# Nanobody variants against a Marchantiales Bet v I-family protein

The target, a Bet v I/Major latex protein domain-containing protein from Marchantiales: MPVFTHEMELGISGARYWASVKDHTAVFPKILPEEIASMRFIQGAGELGSVRITKFGPAPEGSYVKEKLVGLQPQKLCVTWAEIEGGHLTQGFSKWIFASQVVAIDDTKCKLKFTIEYDGGDLDNNEGFIDETKEMLTRSFRLLEQYLKQNQAQVTATA

The starting binder, a nanobody (VHH) of 121 residues: EVQLVESGGGLVQPGGSLRLSCAASGRLSSIARYGWFRQAPGKGRELVASISASSGKTYYPDSVEGRFTISRDNAKRMVYLQMNSLRAEDTAVYYCAARPLFGGGLEYYYWGQGTQVTVSS

Here is the predicted structure of the unmutated complex.
């Protein structure tokens, strides 16, 4: 089964990052306002089995992805979302599963480990998709880091 | 909203060269990859070159490898296709296209209106 990984270091503690996970659906449209038109739960509220929808925009018009929370492991600081409609499933992939895990470095830093498990794809039309996915993750989560640093008084983490 | 406008098409003799230009405007920071496609009469649209917006890494199918070169000038917001050693079978409408970084997929979403290239003696 094809899989690739990506890592990035954040200048916030692992505990602080983990505490923010519950707020990601509200935060991502704020930090990527030109790319994400909305993100909301359509089933559940963040527990295992919850479904969220992301609507991209304004272009491509009507572009969206539905994701199901298929893994929630607080003891490993890991969440796993599987695409169930739209997204990569419209581009020749039969599976696209995104996992993120937080690894503490010290009281001020953590590392995010991303794992993408996929199947299918059309290599002639999907050339470069691994590098493009890594770029999208880095850009998105660097913006999240900046947001969390600016809102330090609202989210306090203990090591 | 990204707009792409091609230019530089025309009539050229076999063995000749032609450079196509694509002027890009709008929200370019959200583009992952630019590509050139062609469509001959009665045929489907086919990719002939692409280039990553961030890394500059290129891709070419076998049919044009070694003859076509895609490049970018970020300051001028231009994408180019240099076509050398042209053959009659390269006759087609050539389209500039762009693939967004976000949008739930890996689809070339933005397209120009095309420029005609005719290779004929």
């Amino acid at each position: 089964m094809p899989v690739f990984t990506h890592e990035m270091e954040l200048g916030i503690s692992g505990a602080r990052y983990w505490a923010s996970v519950k707020d990601h659906t509200a935060v991502f449209p704020k930090i990527l306002p030109e790319e994400i038109a909305s993100m909301r739960f359509i089933q559940g509220a963040g527990e295992l089995g919850s479904v969220r929808i992301t609507k991209f925009g304004p272009a491509p018009e009507g572009s969206y992805v539905k994701e199901k929370l298929v893994g929630l492991q607080p003891q490993k600081l890991c969440v796993t979302w599987a695409e169930i409609e739209g997204g990569h499933l419209t581009q020749g992939f039969s599976k696209w599963i995104f996992a993120s895990q937080v690894v503490a470095i010290d009281d001020t830093k953590c590392k995010l480990k991303f794992t993408i498990e996929y199947d299918g794809g059309d290599l002639d039309n999907n050339e470069g998709f691994i590098d493009e996915t890594k770029e999208m993750l880095t850009r998105s989560f660097r913006l999240l880091e900046q947001y969390l640093k600016q809102n330090q008084a609202q989210v306090t983490a203990t090591a | 909203e990204v707009q792409l406008v091609e230019s530089g098409g025309g009539l050229v003799q076999p063995g000749g060269s032609l450079r196509l230009s694509c002027a890009a405007s709008g929200r370019l920071s959200s583009i992952a990859r630019y590509g050139w496609f062609r469509q001959a009469p009665g045929k489907g649209r086919e990719l002939v070159a692409s280039i990553s917006a961030s890394s500059g890494k290129t891709y070419y199918p076998d049919s044009v490898e070694g003859r076509f070169t895609i490049s970018r000038d970020n300051a001028k917001r231009m994408v180019y296709l240099q076509m050398n050693s042209l053959r009659a079978e390269d006759t087609a409408v050539y389209y500039c296209a762009a693939r967004p970084l976000f949008g739930g997929g890996l689809e070339y979403y933005y397209w120009g209106q095309g420029t005609q290239v005719t290779v004929s003696s």

The target site comprised helix residues H88, T90, F129, E132, E135, M136, R139 and S140, strand residues F56 and E83, and loops including L32, E34, E35, P58–P60, G87, Q91, F93, E127 and G128. It mixed acidic side chains with hydrophobic patches, and the binder approached it with all three CDRs.

All structures and changes in binding described here were computed, not measured. Numbering is sequential along each chain rather than by an antibody scheme, and every substitution belongs to the binder. The starting design served as the first lead.

## 1. L101I and G105T

The binder bearing L101I and G105T in CDR3 was predicted to engage the target far less tightly than the current lead. L101 had rested against target E132, E135 and M136, while G105 had only grazed target G87 and Q91. The variant could not be placed reliably. Both new residues branch near the backbone, which may have strained the loop.

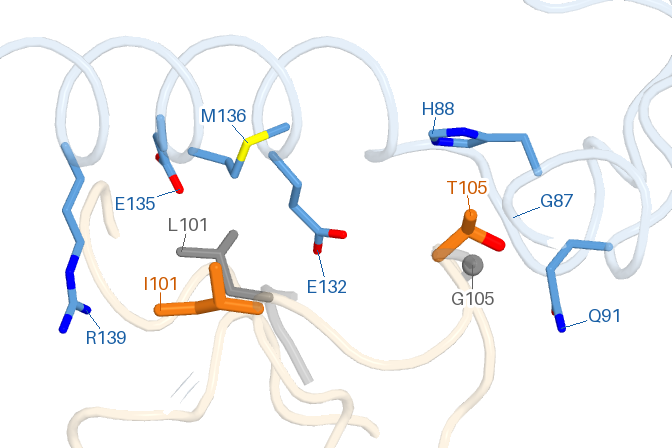
L101I and G105T near target G87, Q91, E132 and M136, with old side chains gray, new ones orange and target residues blue. These views use one predicted model apiece and draw its polar contacts as dashes; a bond that most other predictions lack is treated as absent in the text.

## 2. G103L and L106P

The CDR3 substitutions G103L and L106P reduced predicted affinity. Position 103 traded a backbone hydrogen bond with target S63 for packing against target F56, which binder F102 also reached. P106 touched target Q91 but gave up leucine's contacts with target H88, F93, N126 and F129. Binder Y109 also lost its hydrogen bond to the target E61 backbone. These losses may have outweighed the new packing.

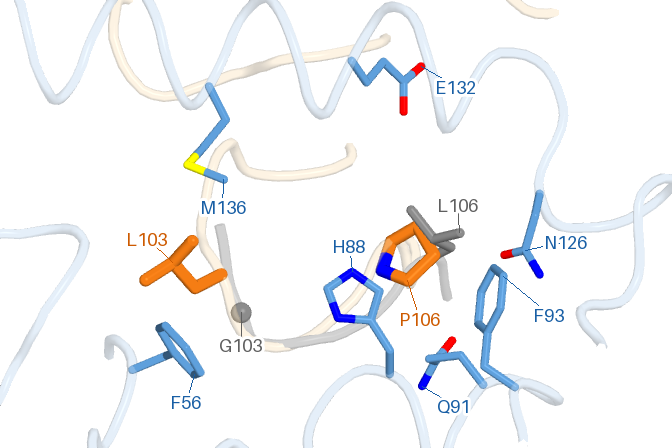
G103L and L106P beside target F56, H88, Q91 and F93.

## 3. R33E and G103F

The computed binding call for R33E in CDR1 and G103F in CDR3 was a large loss. R33 had formed a salt bridge with target E132 and a hydrogen bond to the target E127 backbone. No trustworthy pose emerged. A glutamate facing those acids would plausibly be repelled, though the bulky ring replacing G103 near target S63 could also have contributed.

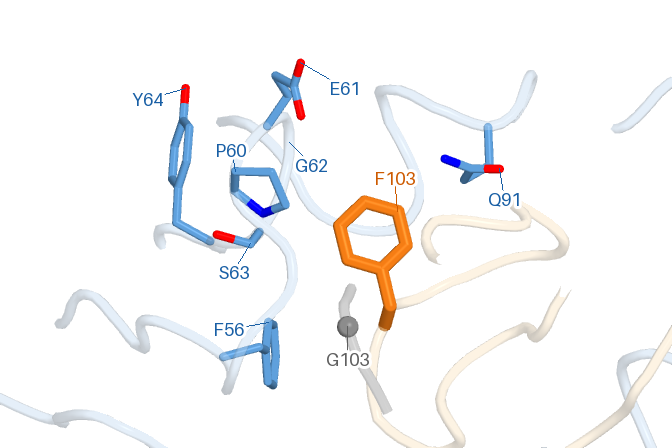
G103F among target F56, P60, S63 and Y64.

## 4. L106P and Y109N

Modeled together, L106P and Y109N in CDR3 appeared to enhance binding. This time P106 kept contact with target F93, N126 and F129 and added Q91. N109 made no lasting contact, giving up tyrosine's packing on target A59 and P60 and its hydrogen bond to the E61 backbone. Proline may have stiffened the loop usefully, but variant 2 showed that it did not guarantee a predicted gain. Both substitutions entered the current lead.

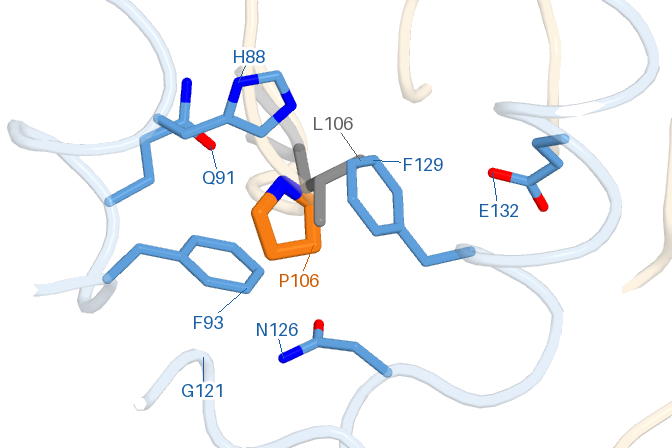
L106P beside target Q91, F93, N126 and F129.

## 5. A32H and G103R

The predicted consequence of A32H in CDR1 and G103R in CDR3 was greatly weakened binding. A32 had sat against target E132, and G103 now only brushed target F56 and S63. The complex could not be modeled with confidence. Histidine may have crowded the helix, or arginine may have been too long and polar beside F56.

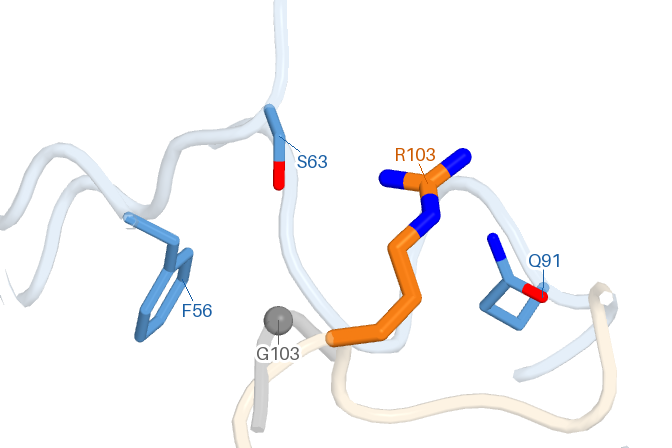
G103R near target F56, S63 and Q91.

## 6. R33I and L101V

Predicted binding after R33I in CDR1 and L101V in CDR3 was far worse than that of the current lead, with no dependable pose. Isoleucine could supply neither arginine's salt bridge to target E132 nor its hydrogen bond to the E127 backbone. Valine had less reach than the leucine that had covered target E132 and M136. Either could have undermined the grip on this helix.

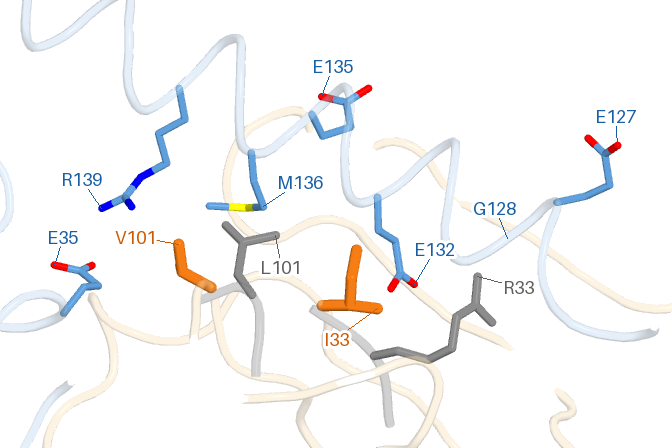
R33I and L101V near target E127, E132, E135 and M136.

## 7. L101E and G105S

The binder carrying L101E and G105S in CDR3 was expected to engage the target much less tightly than the current lead. Its placement was uncertain. Glutamate put a negative charge where leucine had met target E132 and M136, a likely mismatch. Serine replaced a glycine that skimmed target H88, Q91 and F129, and may have restricted the backbone.

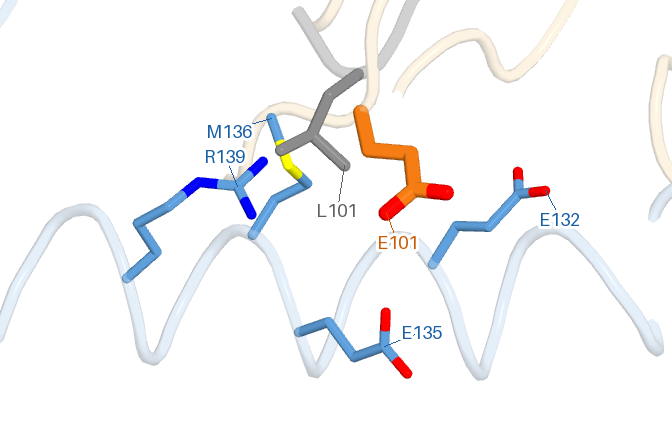
L101E near target E132, E135, M136 and R139.

## 8. Y59H and G105H

Substituting Y59H in CDR2 and G105H in CDR3 sharply reduced predicted affinity. H59 still lay against target E127, as tyrosine had, and H105 made only glancing contact with target T90 and Q91. Neighboring binder P106 lost its packing on target F93 and F129, suggesting a displaced loop. A restored salt bridge between binder R27 and target E35 apparently did not compensate.

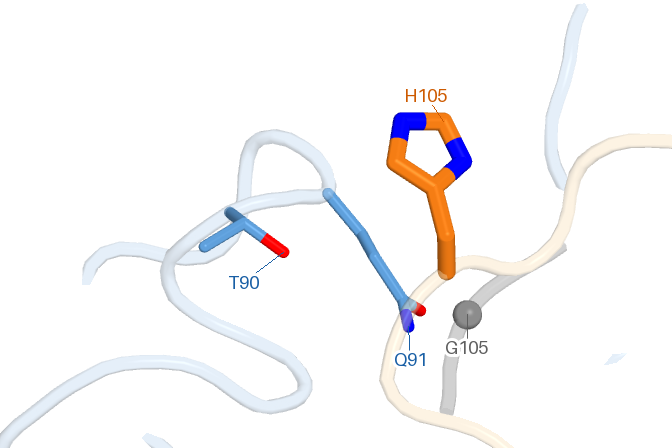
G105H near target T90 and Q91, with the old binder laid onto the new pose.

## 9. A32G and G103L

For A32G in CDR1 and G103L in CDR3, the computed call was a large loss of binding. Glycine removed the methyl group that had met target E132, while leucine added bulk near target F56 and S63. No credible pose resulted. Leucine at 103 had been accommodated in the variant 2 pose, so A32G or the altered CDR3 background may have mattered.

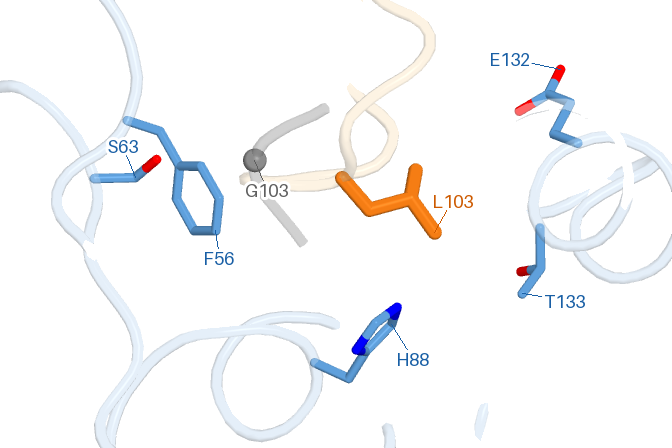
G103L near target F56, S63 and H88.

## 10. R99L and N109W

In the model, R99L and N109W in CDR3 appeared to impair binding severely, leaving the pose unresolved. Leucine could not maintain R99's salt bridge with target E132, which plausibly mattered at so acidic a site. Tryptophan added a large ring where asparagine had made no persistent contact, and its effect could not be separated.

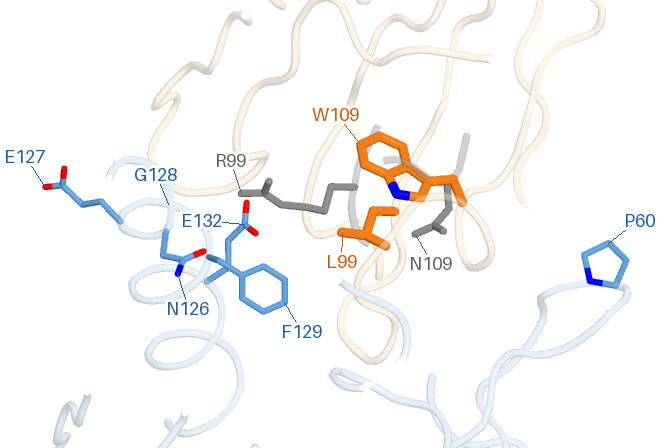
R99L and N109W near target P60, E127, F129 and E132.

## 11. Y59F and F102T

Y59F in CDR2 with F102T in CDR3 was predicted to weaken binding greatly. F102 had nestled against target L32, E35, M136 and R139, a surface that small, polar threonine could hardly cover. Y59F kept the ring that had met target E127 and removed only its hydroxyl. F102T therefore seemed the likelier cause, though no reliable structure was obtained.

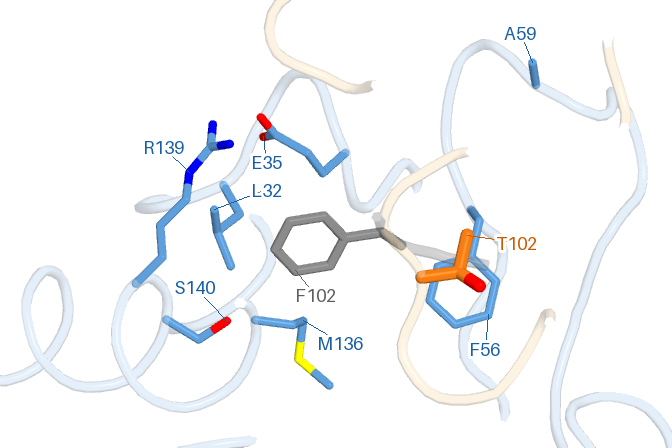
F102T near target L32, E35, M136 and R139, with the variant laid onto the earlier design's pose.

## 12. R33K and S54K

With R33K in CDR1 and S54K in CDR2, computed binding was much worse than that of the current lead. K33 preserved the salt bridge to target E132 and the hydrogen bond to the E127 backbone, but not arginine's packing on E132. K54 leaned against target E135 without serine's hydrogen bond, and binder P106 lost contact with target F129. Positive charge alone seemed insufficient, although these modest changes did not fully explain the drop.

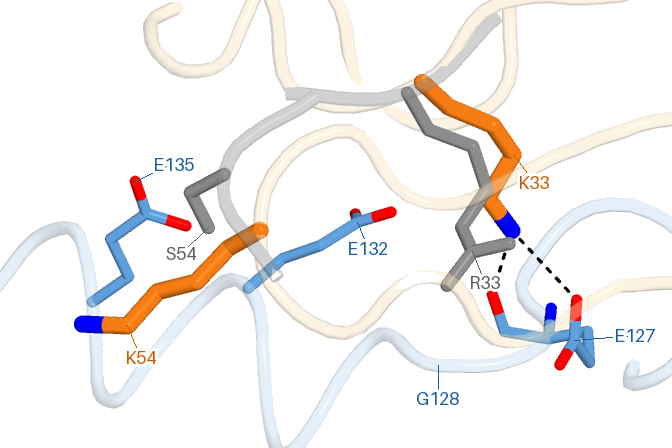
R33K and S54K beside target E127, E132 and E135.

## 13. Y59W and L101F

The binder bearing Y59W in CDR2 and L101F in CDR3 was predicted to hold the target far less tightly than the current lead. W59 left target E127 and scarcely reached target D124 and N125. F101 kept target M136 but shifted from E132 toward E135 and R139. New hydrogen bonds appeared at target H88 and Q91, yet the larger rings may have fitted poorly around E127 and E132.

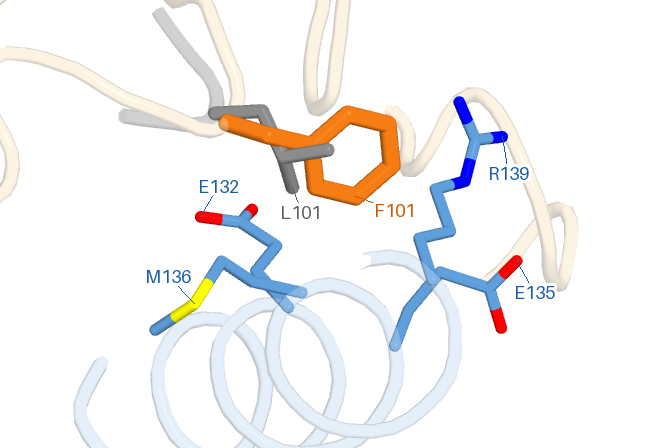
L101F against target E132, E135, M136 and R139.

## 14. G104P and N109G

The CDR3 substitutions G104P and N109G enhanced predicted affinity. G104 had made only marginal contact, whereas P104 packed against target F56, S63 and G87 and formed a backbone-to-backbone hydrogen bond with H88. G109 lightly touched target A59 and P60, and binder R27 gained salt bridges with target E34 and E35. Proline plausibly filled space while stiffening the loop, though its contribution was not isolated. This variant became the current lead.

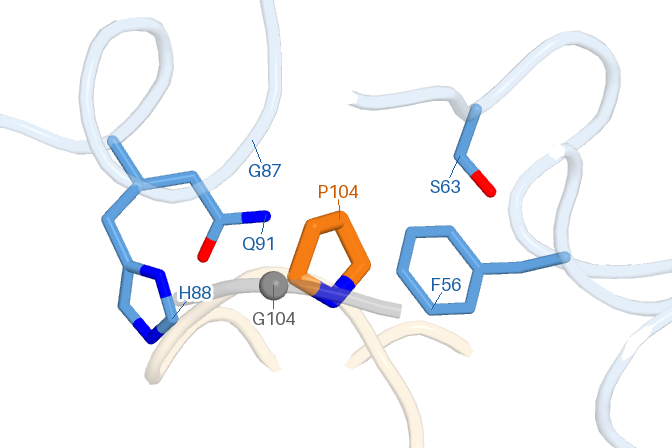
G104P against target F56, S63, G87 and H88.

## 15. S54P and R99Y

The predicted binding call for S54P in CDR2 and R99Y in CDR3 was a large loss, with no convincing pose. S54 had hydrogen-bonded to target E135. R99 had bonded to the target E127 backbone, packed on F129 and paired with E132. Proline lacked the hydroxyl and tyrosine the charge, so both probably cost polar interactions.

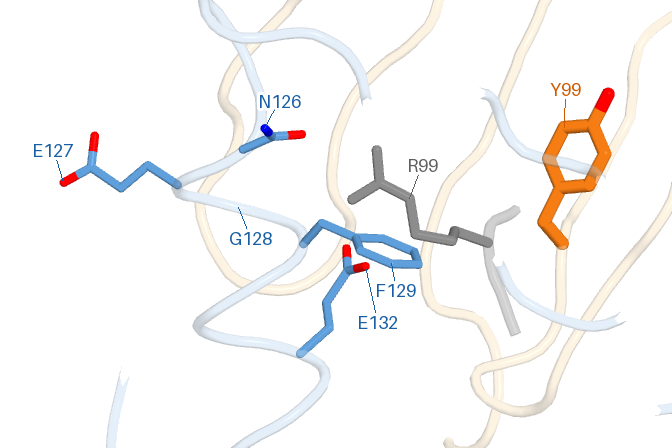
R99Y near target E127, F129 and E132.

## 16. G103I and E107R

When modeled, G103I and E107R in CDR3 appeared to enhance binding. I103 packed against target F56, where glycine had held no stable contact. R107 kept glutamate's packing and backbone hydrogen bond with target Q91 and added a hydrogen bond to the T90 backbone. Binder P104 exchanged its hydrogen bond with target H88 for one with Q91, while binder G105 bonded to H88. The loop, now containing P104, may have positioned a side chain at 103 better than before. Both substitutions were carried forward.

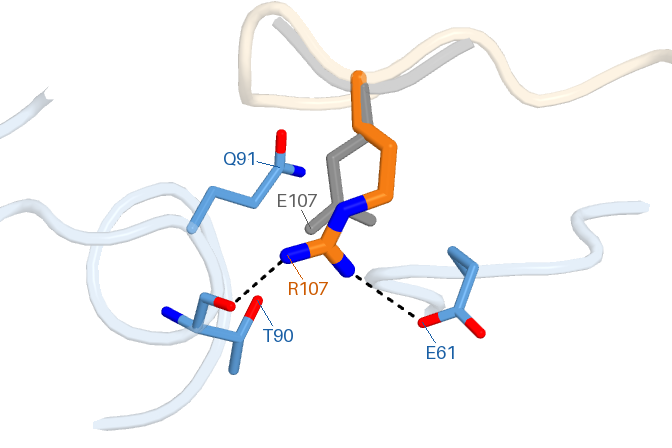
E107R near target E61, T90 and Q91.

## The final design and what the target favors

Variant 16 was the best design overall, with a confidently modeled interface and predicted binding far better than the start. It carried G103I, G104P, L106P, E107R and Y109G.

Final sequence: EVQLVESGGGLVQPGGSLRLSCAASGRLSSIARYGWFRQAPGKGRELVASISASSGKTYYPDSVEGRFTISRDNAKRMVYLQMNSLRAEDTAVYYCAARPLFIPGPRYGYWGQGTQVTVSS

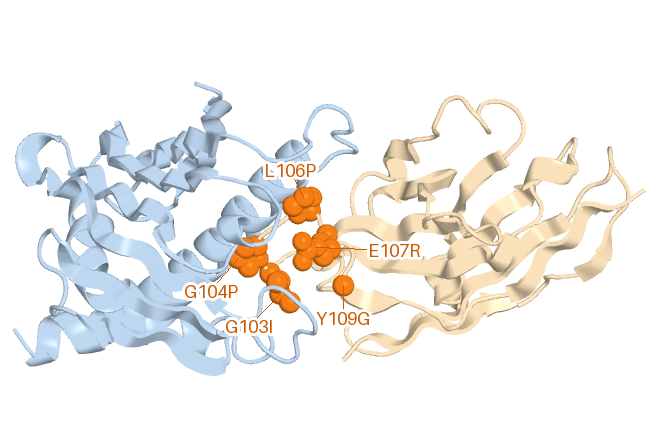
The final complex, with the target pale blue, the binder pale orange and side chains that differ from the start shown as orange spheres.

Substitutions always came in pairs, so preferences at single positions remained inferences. The predictions favored arginines at binder positions 33 and 99 facing target E132, with leucine at 101 and phenylalanine at 102 covering the helix around target M136. They also favored keeping binder A32 against target E132, S54 hydrogen-bonded to E135 and Y59 against E127.

The favored changes all lay in CDR3: isoleucine at 103 and proline at 104 against target F56, proline at 106 against F93 and F129, and arginine at 107 beside T90 and Q91. Position 109 appeared not to need a side chain. Bulk at 103 accompanied a predicted gain only as isoleucine, alongside P104 and R107.

The predictions argued against placing acids near target E132, replacing either arginine there, reshaping binder L101, shrinking F102 or adding a side chain at G105.